# A nanobody against an MPN domain protein

The starting design is a nanobody that sits across a helix of its target, an MPN domain-containing protein from Chloroflexota. All structures and outcomes here are computed, with each edit judged by a predicted interface and never measured.

Target: MLKISKQVGDRLISHALEESPNECCGLLLGQAGNDYPEITEIREITNIVNSPTRYQMDPQEYVNAWQESERRSLDVIACYHSHTRGANRFSETDRRLALENGWIDFPFVLVVLHDKVNPKILAFNVDSSGKVEEITVELI

Starting nanobody, numbered sequentially along the chain: QVQLQESGGGLVQAGGSLRLSCAASGNISSINFMGWYRQAPGKEREFVAGILFGVTGYADSVKGRFTISRDNAKNTVYLQMNSLKPEDTAVYYCAALKYGRPPIYWGQGTQVTVSS

This is the structural model for those sequences.
């Protein structure tokens, strides 16, 4: 289970809507140290490929977010991106990129805008064998 | 454990060029970010250039003058620095991330001095 503050949940949806039809991306910060990770902050990162079907985080913004988390004693809990069209699920492309880039046993949060009136926040994990498992999300 | 070794620093006149190298060794699988930071005396360490998952990025102060590249066969990242200015004078540090996350692995640094 992944706990996300309502403020971050609202910002995730707003960021995805603002960037639509392009995919958005970024990092989610909080406290990892207990039974269930709790996300309390968001770091929006520029998608440098400006695509409705792909994302690539700006390298400077990405490293800046990690350095900030260290200075503030926060954990980076997950990365996120949005799907503005297509399936309401973690795609085969997402799975292959996770494996190729070494994002293994690290939560992905997906903001799905297939229905912009009813956006969804989903979470997934990819293990070393490439198996994708959904993580329950609880807005708090 | 990742070890990073910088080379290529030195003294150069303004308008000149230098090429920095950073070789990674040790447990180097899953290094997804490699890049360069610099620190001038009395200033905070700042980002210069990086490659994250194969995508390059640059600080505004160096865009158009510096080029980062990576040789995957040698596990080495290069920083070609052209049109150097006195304000580029700093200790340049190589940095790497495994799995795109901390800890950040740092090199020992190499001095670049640009004389006017």
């Amino acid at each position: 289970m992944l706990k996300i503050s309502k403020q971050v949940g609202d910002r995730l949806i707003s960021h995805a809507l603002e960037e639509s039809p392009n995919e958005c991306c970024g990092l989610l910060l909080g406290q990892a140290g207990n039974d269930y990770p709790e996300i309390t902050e968001i770091r929006e990162i520029t998608n440098i490929v400006n695509s409705p079907t792909r994302y690539q985080m700006d390298p400077q913004e990405y490293v800046n977010a990690w350095q900030e988390s260290e200075r503030r004693s926060l954990d980076v809990i997950a990365c996120y991106h949005s799907h503005t069209r297509g399936a309401n699920r973690f795609s085969e492309t997402d799975r292959r990129l996770a494996l190729e880039n070494g994002w293994i046993d690290f939560p992905f949060v997906l903001v799905v805008l297939h229905d912009k009136v009813n956006p969804k926040i989903l979470a997934f994990n990819v293990d070393s064998s490439g198996k994708v498992e959904e993580i329950t999300v609880e807005l708090i | 454990q990742v070890q990073l070794q910088e080379s290529g620093g030195g003294l150069v006149q303004a308008g000149g060029s230098l090429r920095l190298s950073c070789a990674a060794s040790g447990n180097i699988s899953s290094i997804n970010f490699m890049g360069w930071y610099r620190q001038a005396p009395g200033k905070e360490r700042e980002f210069v250039a990086g490659i994250l998952f194969g995508v390059t990025g640059y600080a505004d102060s160096v865009k158009g003058r510096f080029t980062i590249s990576r040789d995957n066969a040698k596990n080495t990242v290069y920083l070609q620095m052209n049109s150097l200015k006195p304000e580029d004078t700093a200790v340049y540090y190589c940095a790497a991330l495994k799995y795109g996350r901390p800890p950040i692995y740092w090199g020992q640094g190499t001095q670049v001095t640009v004389s006017s």

The target's helix presents P59, Q60, Y62, V63, W66, Q67 and E70. The nanobody's CDR2 covers the P59 end, CDR3 lies toward W66 and E70, and F33, Y37 and F47 rest against V63 or Q60. Beside the helix, binder N32 and F53 reach target N101. Each mutant is compared with the current lead, initially this design.

## The CDR2 and CDR3 loops

What do G50→T and L52→Q do together in CDR2? Predicted affinity falls sharply, and no reliable pose emerges. In the lead, binder L52 lies against target M57, P59 and Y62, while G50 grazes P59. A polar amide may suit that greasy patch poorly, or threonine may crowd it.

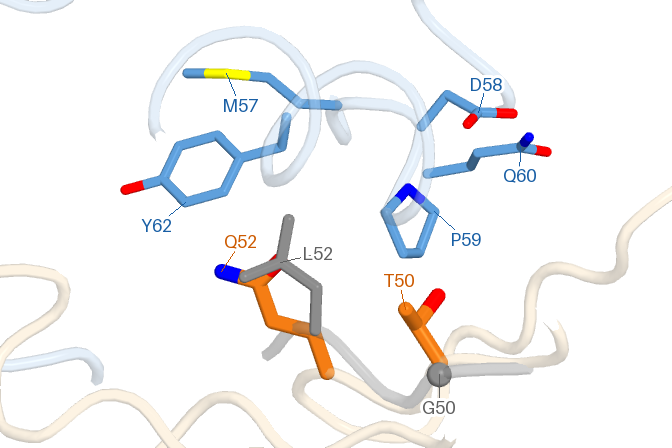
G50→T and L52→Q on the earlier pose near target M57, P59 and Y62, with old side chains gray, new ones orange and target residues blue. Here and below, any dashes link polar atoms that lie close in one sampled model; only those that persist from model to model count as bonds in the text.

How does L52→I fare alongside G100→W in CDR3? The mutant ranks lower, with an uncertain pose. Isoleucine keeps the hydrophobic character but branches closer to the backbone. Binder G100 hydrogen-bonds through its backbone to target Y62 and W66, an approach that a large ring could obstruct.

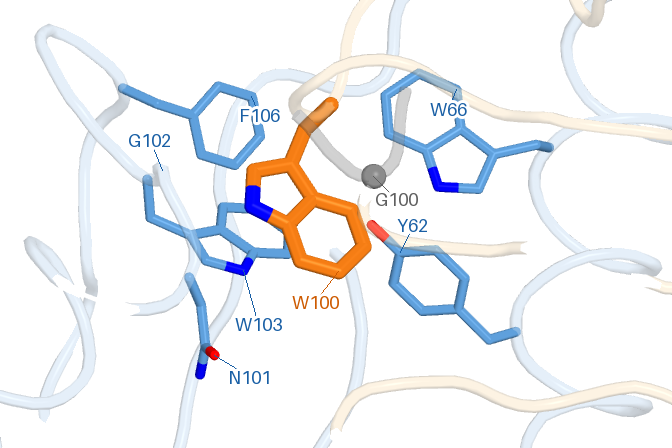
G100→W on the earlier pose near target Y62, W66 and F106.

What follows from F53→G with Y99→V? The modelled interface improves, and this mutant becomes the lead. Binder position 53 gives up its packing on target N101 and W103. However, V99 nestles against target W103 and F106, where tyrosine only brushed G102 and W103, and binder V55 gains target P59. A compact side chain may fit better among those rings, though the two edits share the credit.

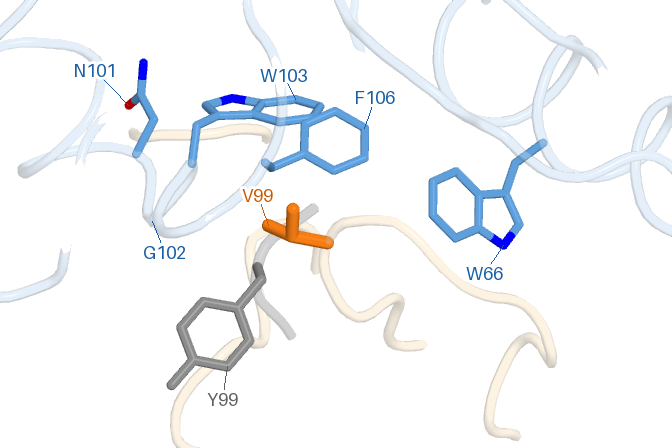
Y99→V near target W103 and F106.

How does the lead respond to G50→R and I104→V? Predicted binding is much weaker, and the model cannot place the nanobody with confidence. Arginine adds bulk and charge beside target P59. Binder I104 rests on target Q67 and makes a backbone hydrogen bond to E70, so shortening it could also cost contact.

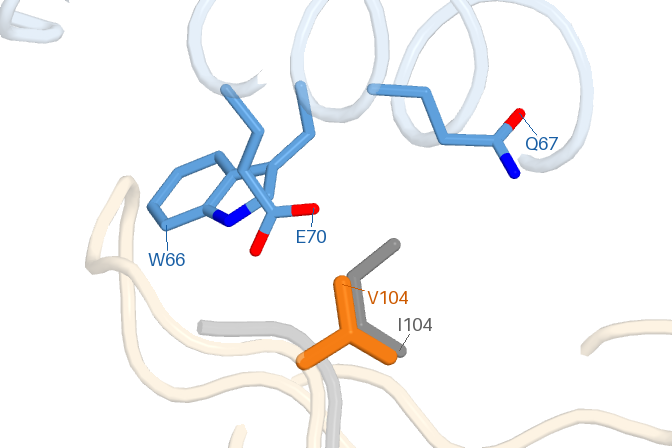
I104→V on the earlier pose near target Q67 and E70.

What about V55→N with R101→V? The mutant ranks far lower and has no dependable pose. Binder V55 lies against target I48, Q56 and P59, whereas R101 only skims W66. An amide beside isoleucine and proline is a plausible problem, but the pair does not isolate it.

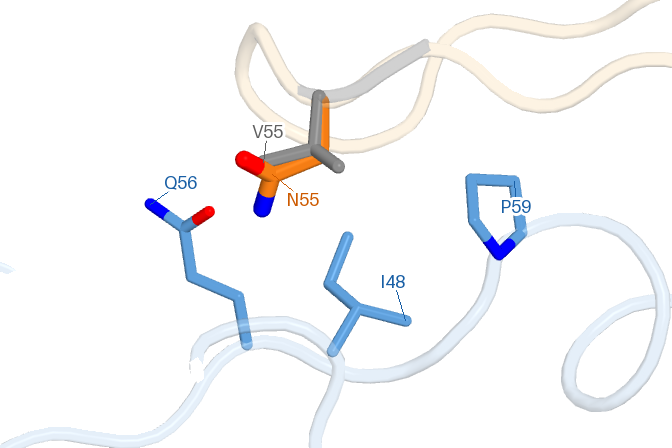
V55→N on the earlier pose near target I48, Q56 and P59.

Where do L52→R and G100→L leave the design? The modelled interface deteriorates badly, with no convincing pose. Arginine would bring a charge to the target's M57, P59 and Y62 patch. Leucine adds bulk where binder G100 now only grazes target W66, V76 and F106.

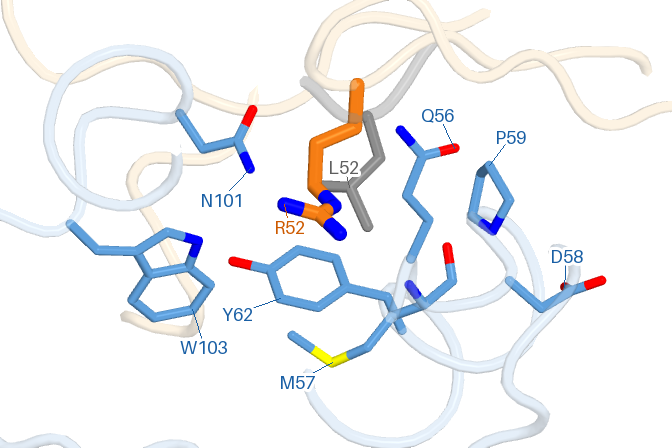
L52→R on the earlier pose near target M57, P59 and Y62.

What happens when V55→D accompanies V99→Y? Predicted affinity drops steeply, and the pose is unresolved. Aspartate would be costly to bury against target I48 and P59, while restoring tyrosine removes the valine that fits against target W103 and F106. Either edit could be responsible.

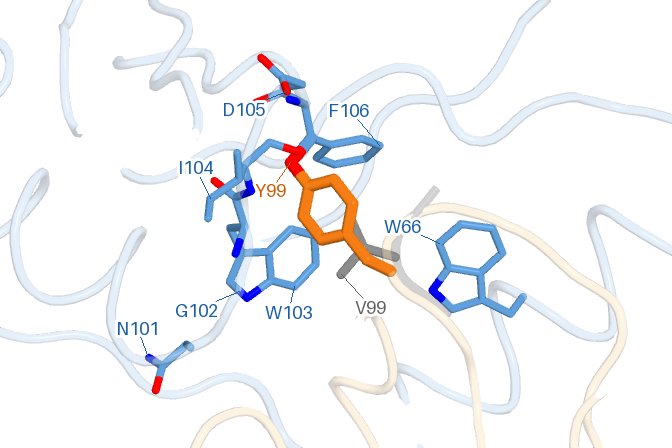
V99→Y near target W103 and F106.

## Along the target helix

What is the effect of F33→Y in CDR1 with G100→R? Predicted binding is reduced. Binder Y33 keeps target P59 and V63 but loses the phenylalanine's packing on Y62, perhaps because the hydroxyl shifts the ring. R100 makes only glancing contacts, including one with target D105, and forms no salt bridge.

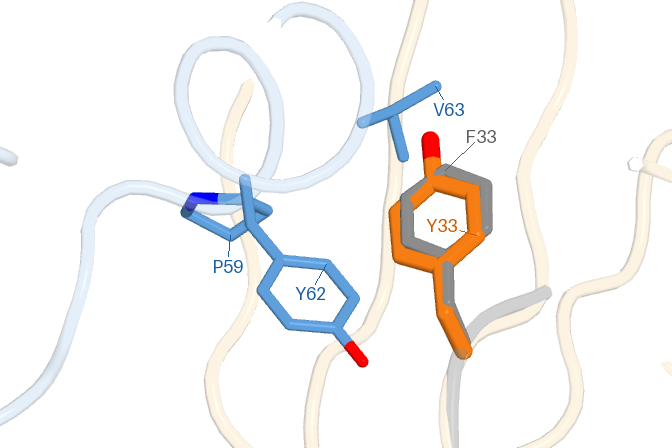
F33→Y near target P59, Y62 and V63.

How do G57→M and P102→V compare with the lead? The mutant ranks lower. The new methionine settles on target P59 and Q60, but binder L52 loses target M57. Binder V102 merely brushes target W66, where proline lay against both W66 and E70. The added contact seems not to repay these losses.

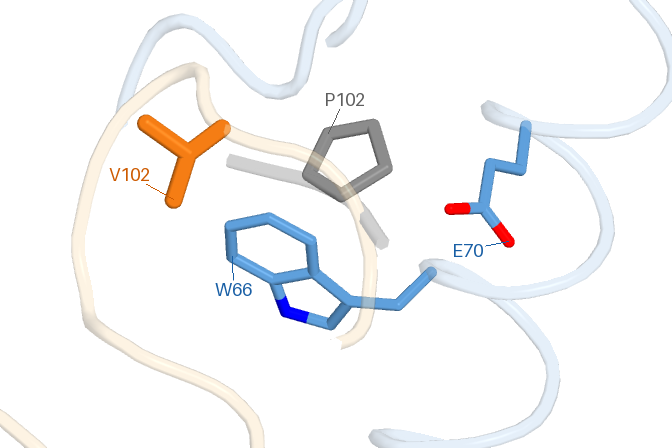
P102→V near target W66 and E70.

## The patch around target Y62

What comes of L52→P with L97→S? Predicted binding is far weaker, with no trustworthy pose. Both binder leucines touch target Y62, and L97 also meets V63 and W66. Proline constrains the CDR2 backbone and serine offers little hydrophobic surface, so either could undermine this patch.

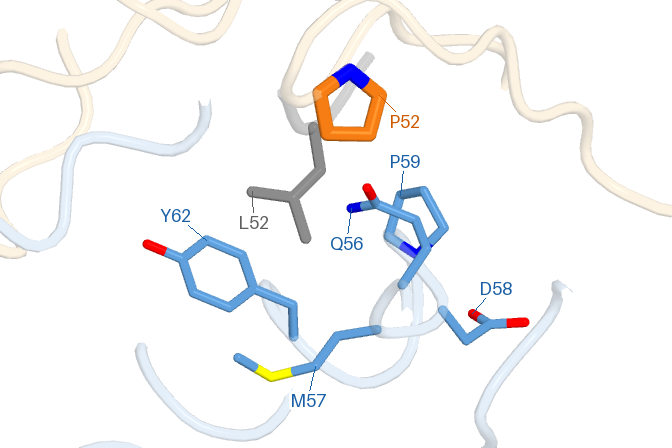
L52→P near target M57, P59 and Y62.

What does L97→W do alone? The modelled interface deteriorates severely, and no pose is well supported. Tryptophan is hydrophobic too, so the likely difficulty is size: the space bounded by target Y62, V63 and W66 may be too tight for its rings.

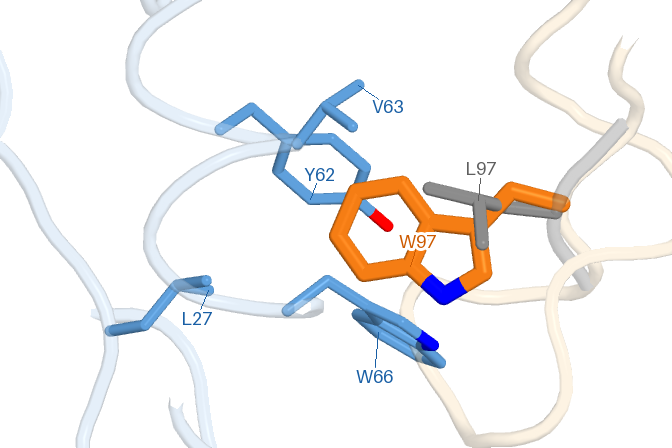
L97→W on the earlier pose near target Y62, V63 and W66.

And what does L97→V do alone? Predicted affinity rises sharply, making this mutant the lead. Valine keeps all of leucine's partners, target Y62, V63 and W66. Binder Y37 gains packing and a hydrogen bond with target Q67, and N32 recovers its starting hydrogen bond to the backbone of target N101, although binder P102 loses W66. The shorter side chain probably lets the surrounding surfaces seat better.

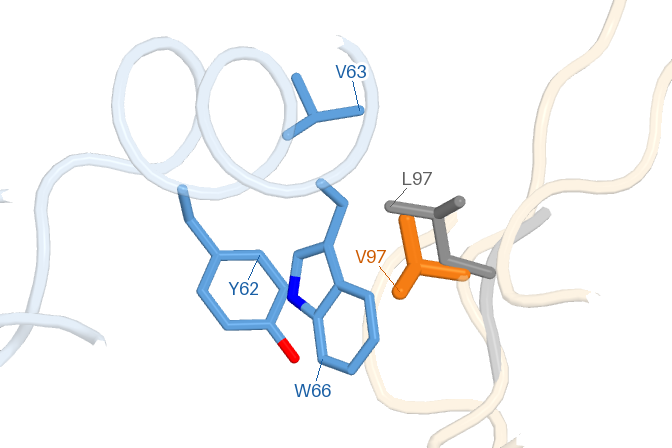
L97→V near target Y62, V63 and W66.

How does F33→W combine with V55→G? Predicted binding is improved, and both edits pass into the lead. Binder W33 retains target P59, Y62 and V63 and adds a hydrogen bond to the P59 backbone, which phenylalanine's ring cannot donate. G55 relinquishes close packing on target I48, Q56 and P59, but binder L52 gains a backbone hydrogen bond to Q56. Binder V99 also reaches target W66, while Y37 loses packing on V63 and Q67. Neither edit's share is known.

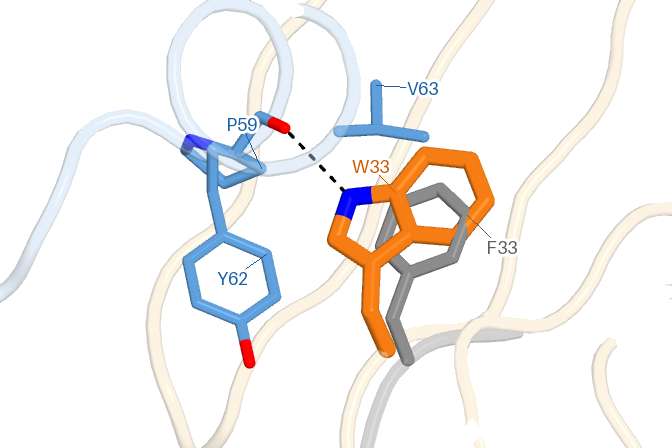
F33→W near target P59, Y62 and V63.

## CDR3 beside target W66

What does V99→K change? The mutant ranks lower. Lysine keeps target W103 and F106 and adds packing and a backbone hydrogen bond with the target's I104, but leaves W66. Binder V97 loses target V63, and P103 loses W66 and E70, despite new E70 contacts from its neighbors. This aromatic cluster appears to prefer a short, nonpolar partner.

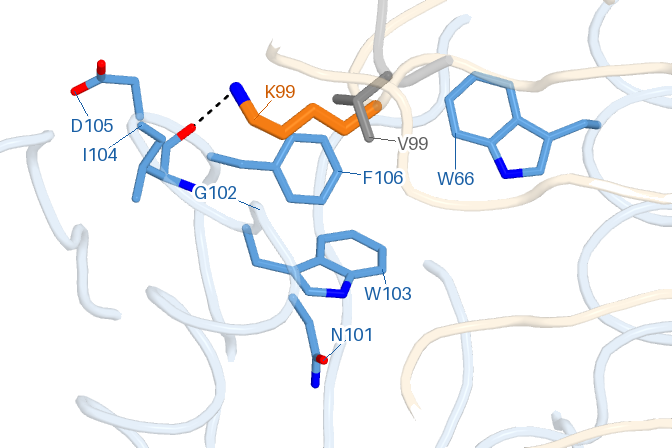
V99→K near target W66, W103, I104 and F106.

What results from P102→N with P103→K? Predicted binding is essentially unchanged, so the lead stays. Both new residues touch the target only lightly, and binder P103's packing on target W66 and E70 is gone. So is a salt bridge from binder R101 to target D75. Binder I104 trades packing on E70 for a backbone hydrogen bond. The contacts do not explain why the losses cost so little.

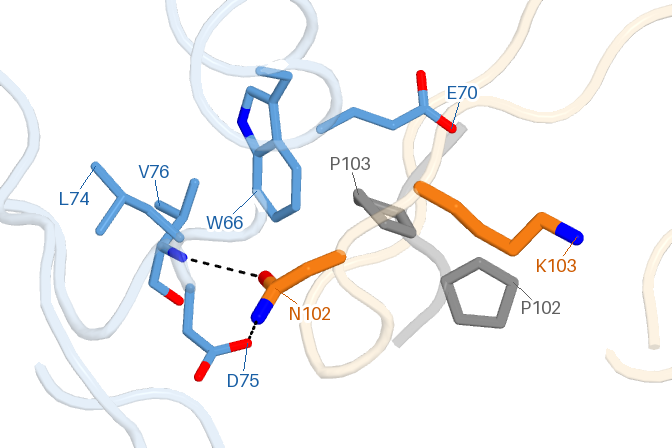
P102→N and P103→K near target W66, E70 and D75, with the old binder laid onto the new pose.

## CDR1 and the neighboring loops

How does N32→I fare with G55→T? Predicted affinity falls a long way. Binder N32 hydrogen-bonds to target Y62 and the N101 backbone; isoleucine packs there, and on W103, but can make neither bond. T55 restores packing on target I48, Q56 and P59, yet binder L52 loses its bond to Q56 and V97 loses Y62 and V63. The new packing appears a poor exchange.

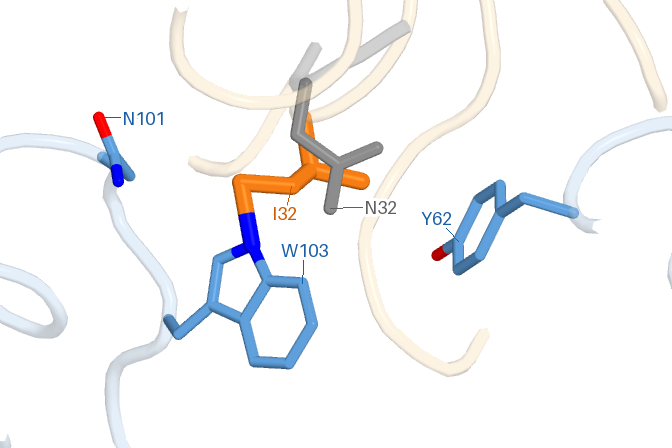
N32→I near target Y62, N101 and W103.

What do S29→A and G100→S do? The mutant ranks about level, and the current lead is kept. Binder position 29 has no lasting target contact with either residue, and S100 loses only glycine's faint touch on target W66. Binder V99 also slips off target W103, at no evident cost. Small edits at the margins seem to be tolerated.

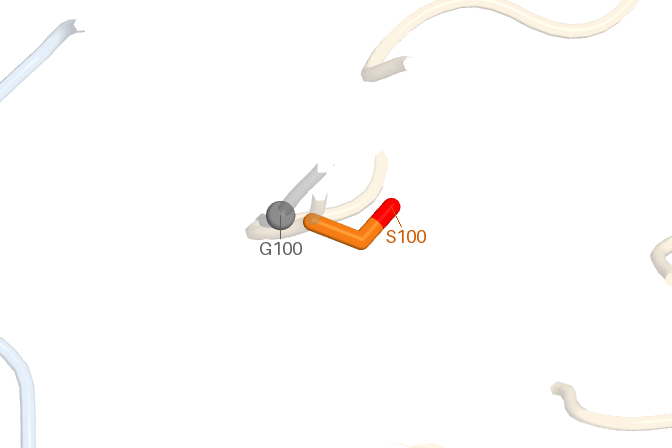
G100→S, with no target residue close enough to be drawn.

What is the result of N32→W with G57→Y? Predicted binding is greatly reduced, and the pose becomes uncertain. Tryptophan replaces the small binder amide that bridges target Y62 and N101, and tyrosine adds a ring where glycine grazed target P59. Crowding at either site is plausible.

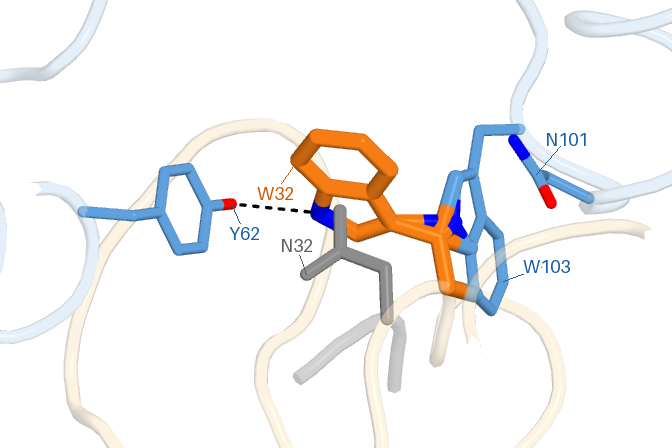
N32→W on the earlier pose near target Y62, N101 and W103.

## What this target wants

The best design carries F33→W, F53→G, V55→G, L97→V and Y99→V. It ranks far above the start and has a confidently predicted interface.

Its sequence: QVQLQESGGGLVQAGGSLRLSCAASGNISSINWMGWYRQAPGKEREFVAGILGGGTGYADSVKGRFTISRDNAKNTVYLQMNSLKPEDTAVYYCAAVKVGRPPIYWGQGTQVTVSS

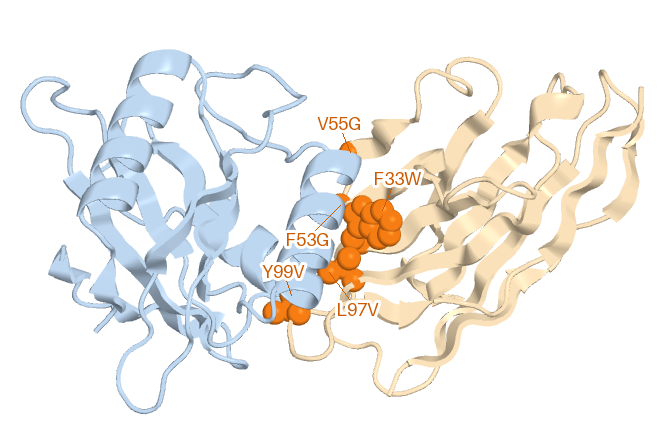
The final complex, with the target pale blue, the binder pale orange and the side chains that differ from the start as orange spheres.

The predictions favor closely fitted hydrophobic side chains around target P59, Y62, V63 and W66. The clearest preference is at binder position 97, where valine far outranks leucine and tryptophan ranks far below it. Valine also suits binder position 99, against target W66, W103 and F106, better than lysine does. Every mutant replacing binder L52 ranks lower, though each carries a second edit.

The favored design pairs this packing with hydrogen bonds: binder N32 to target Y62 and N101, W33 to the P59 backbone, Y37 to Q67, and the L52 backbone to Q56. Binder F47 and I104 add packing along the helix, while the prolines at 102 and 103 and the R101 salt bridge appear less essential.

On the evidence of paired edits, the predictions favor keeping binder positions 50, 53, 55, 57 and 100 small. They argue against charged or polar side chains at 52, 55 and 99, against losing the amide at 32, and against adding bulk merely to gain contact.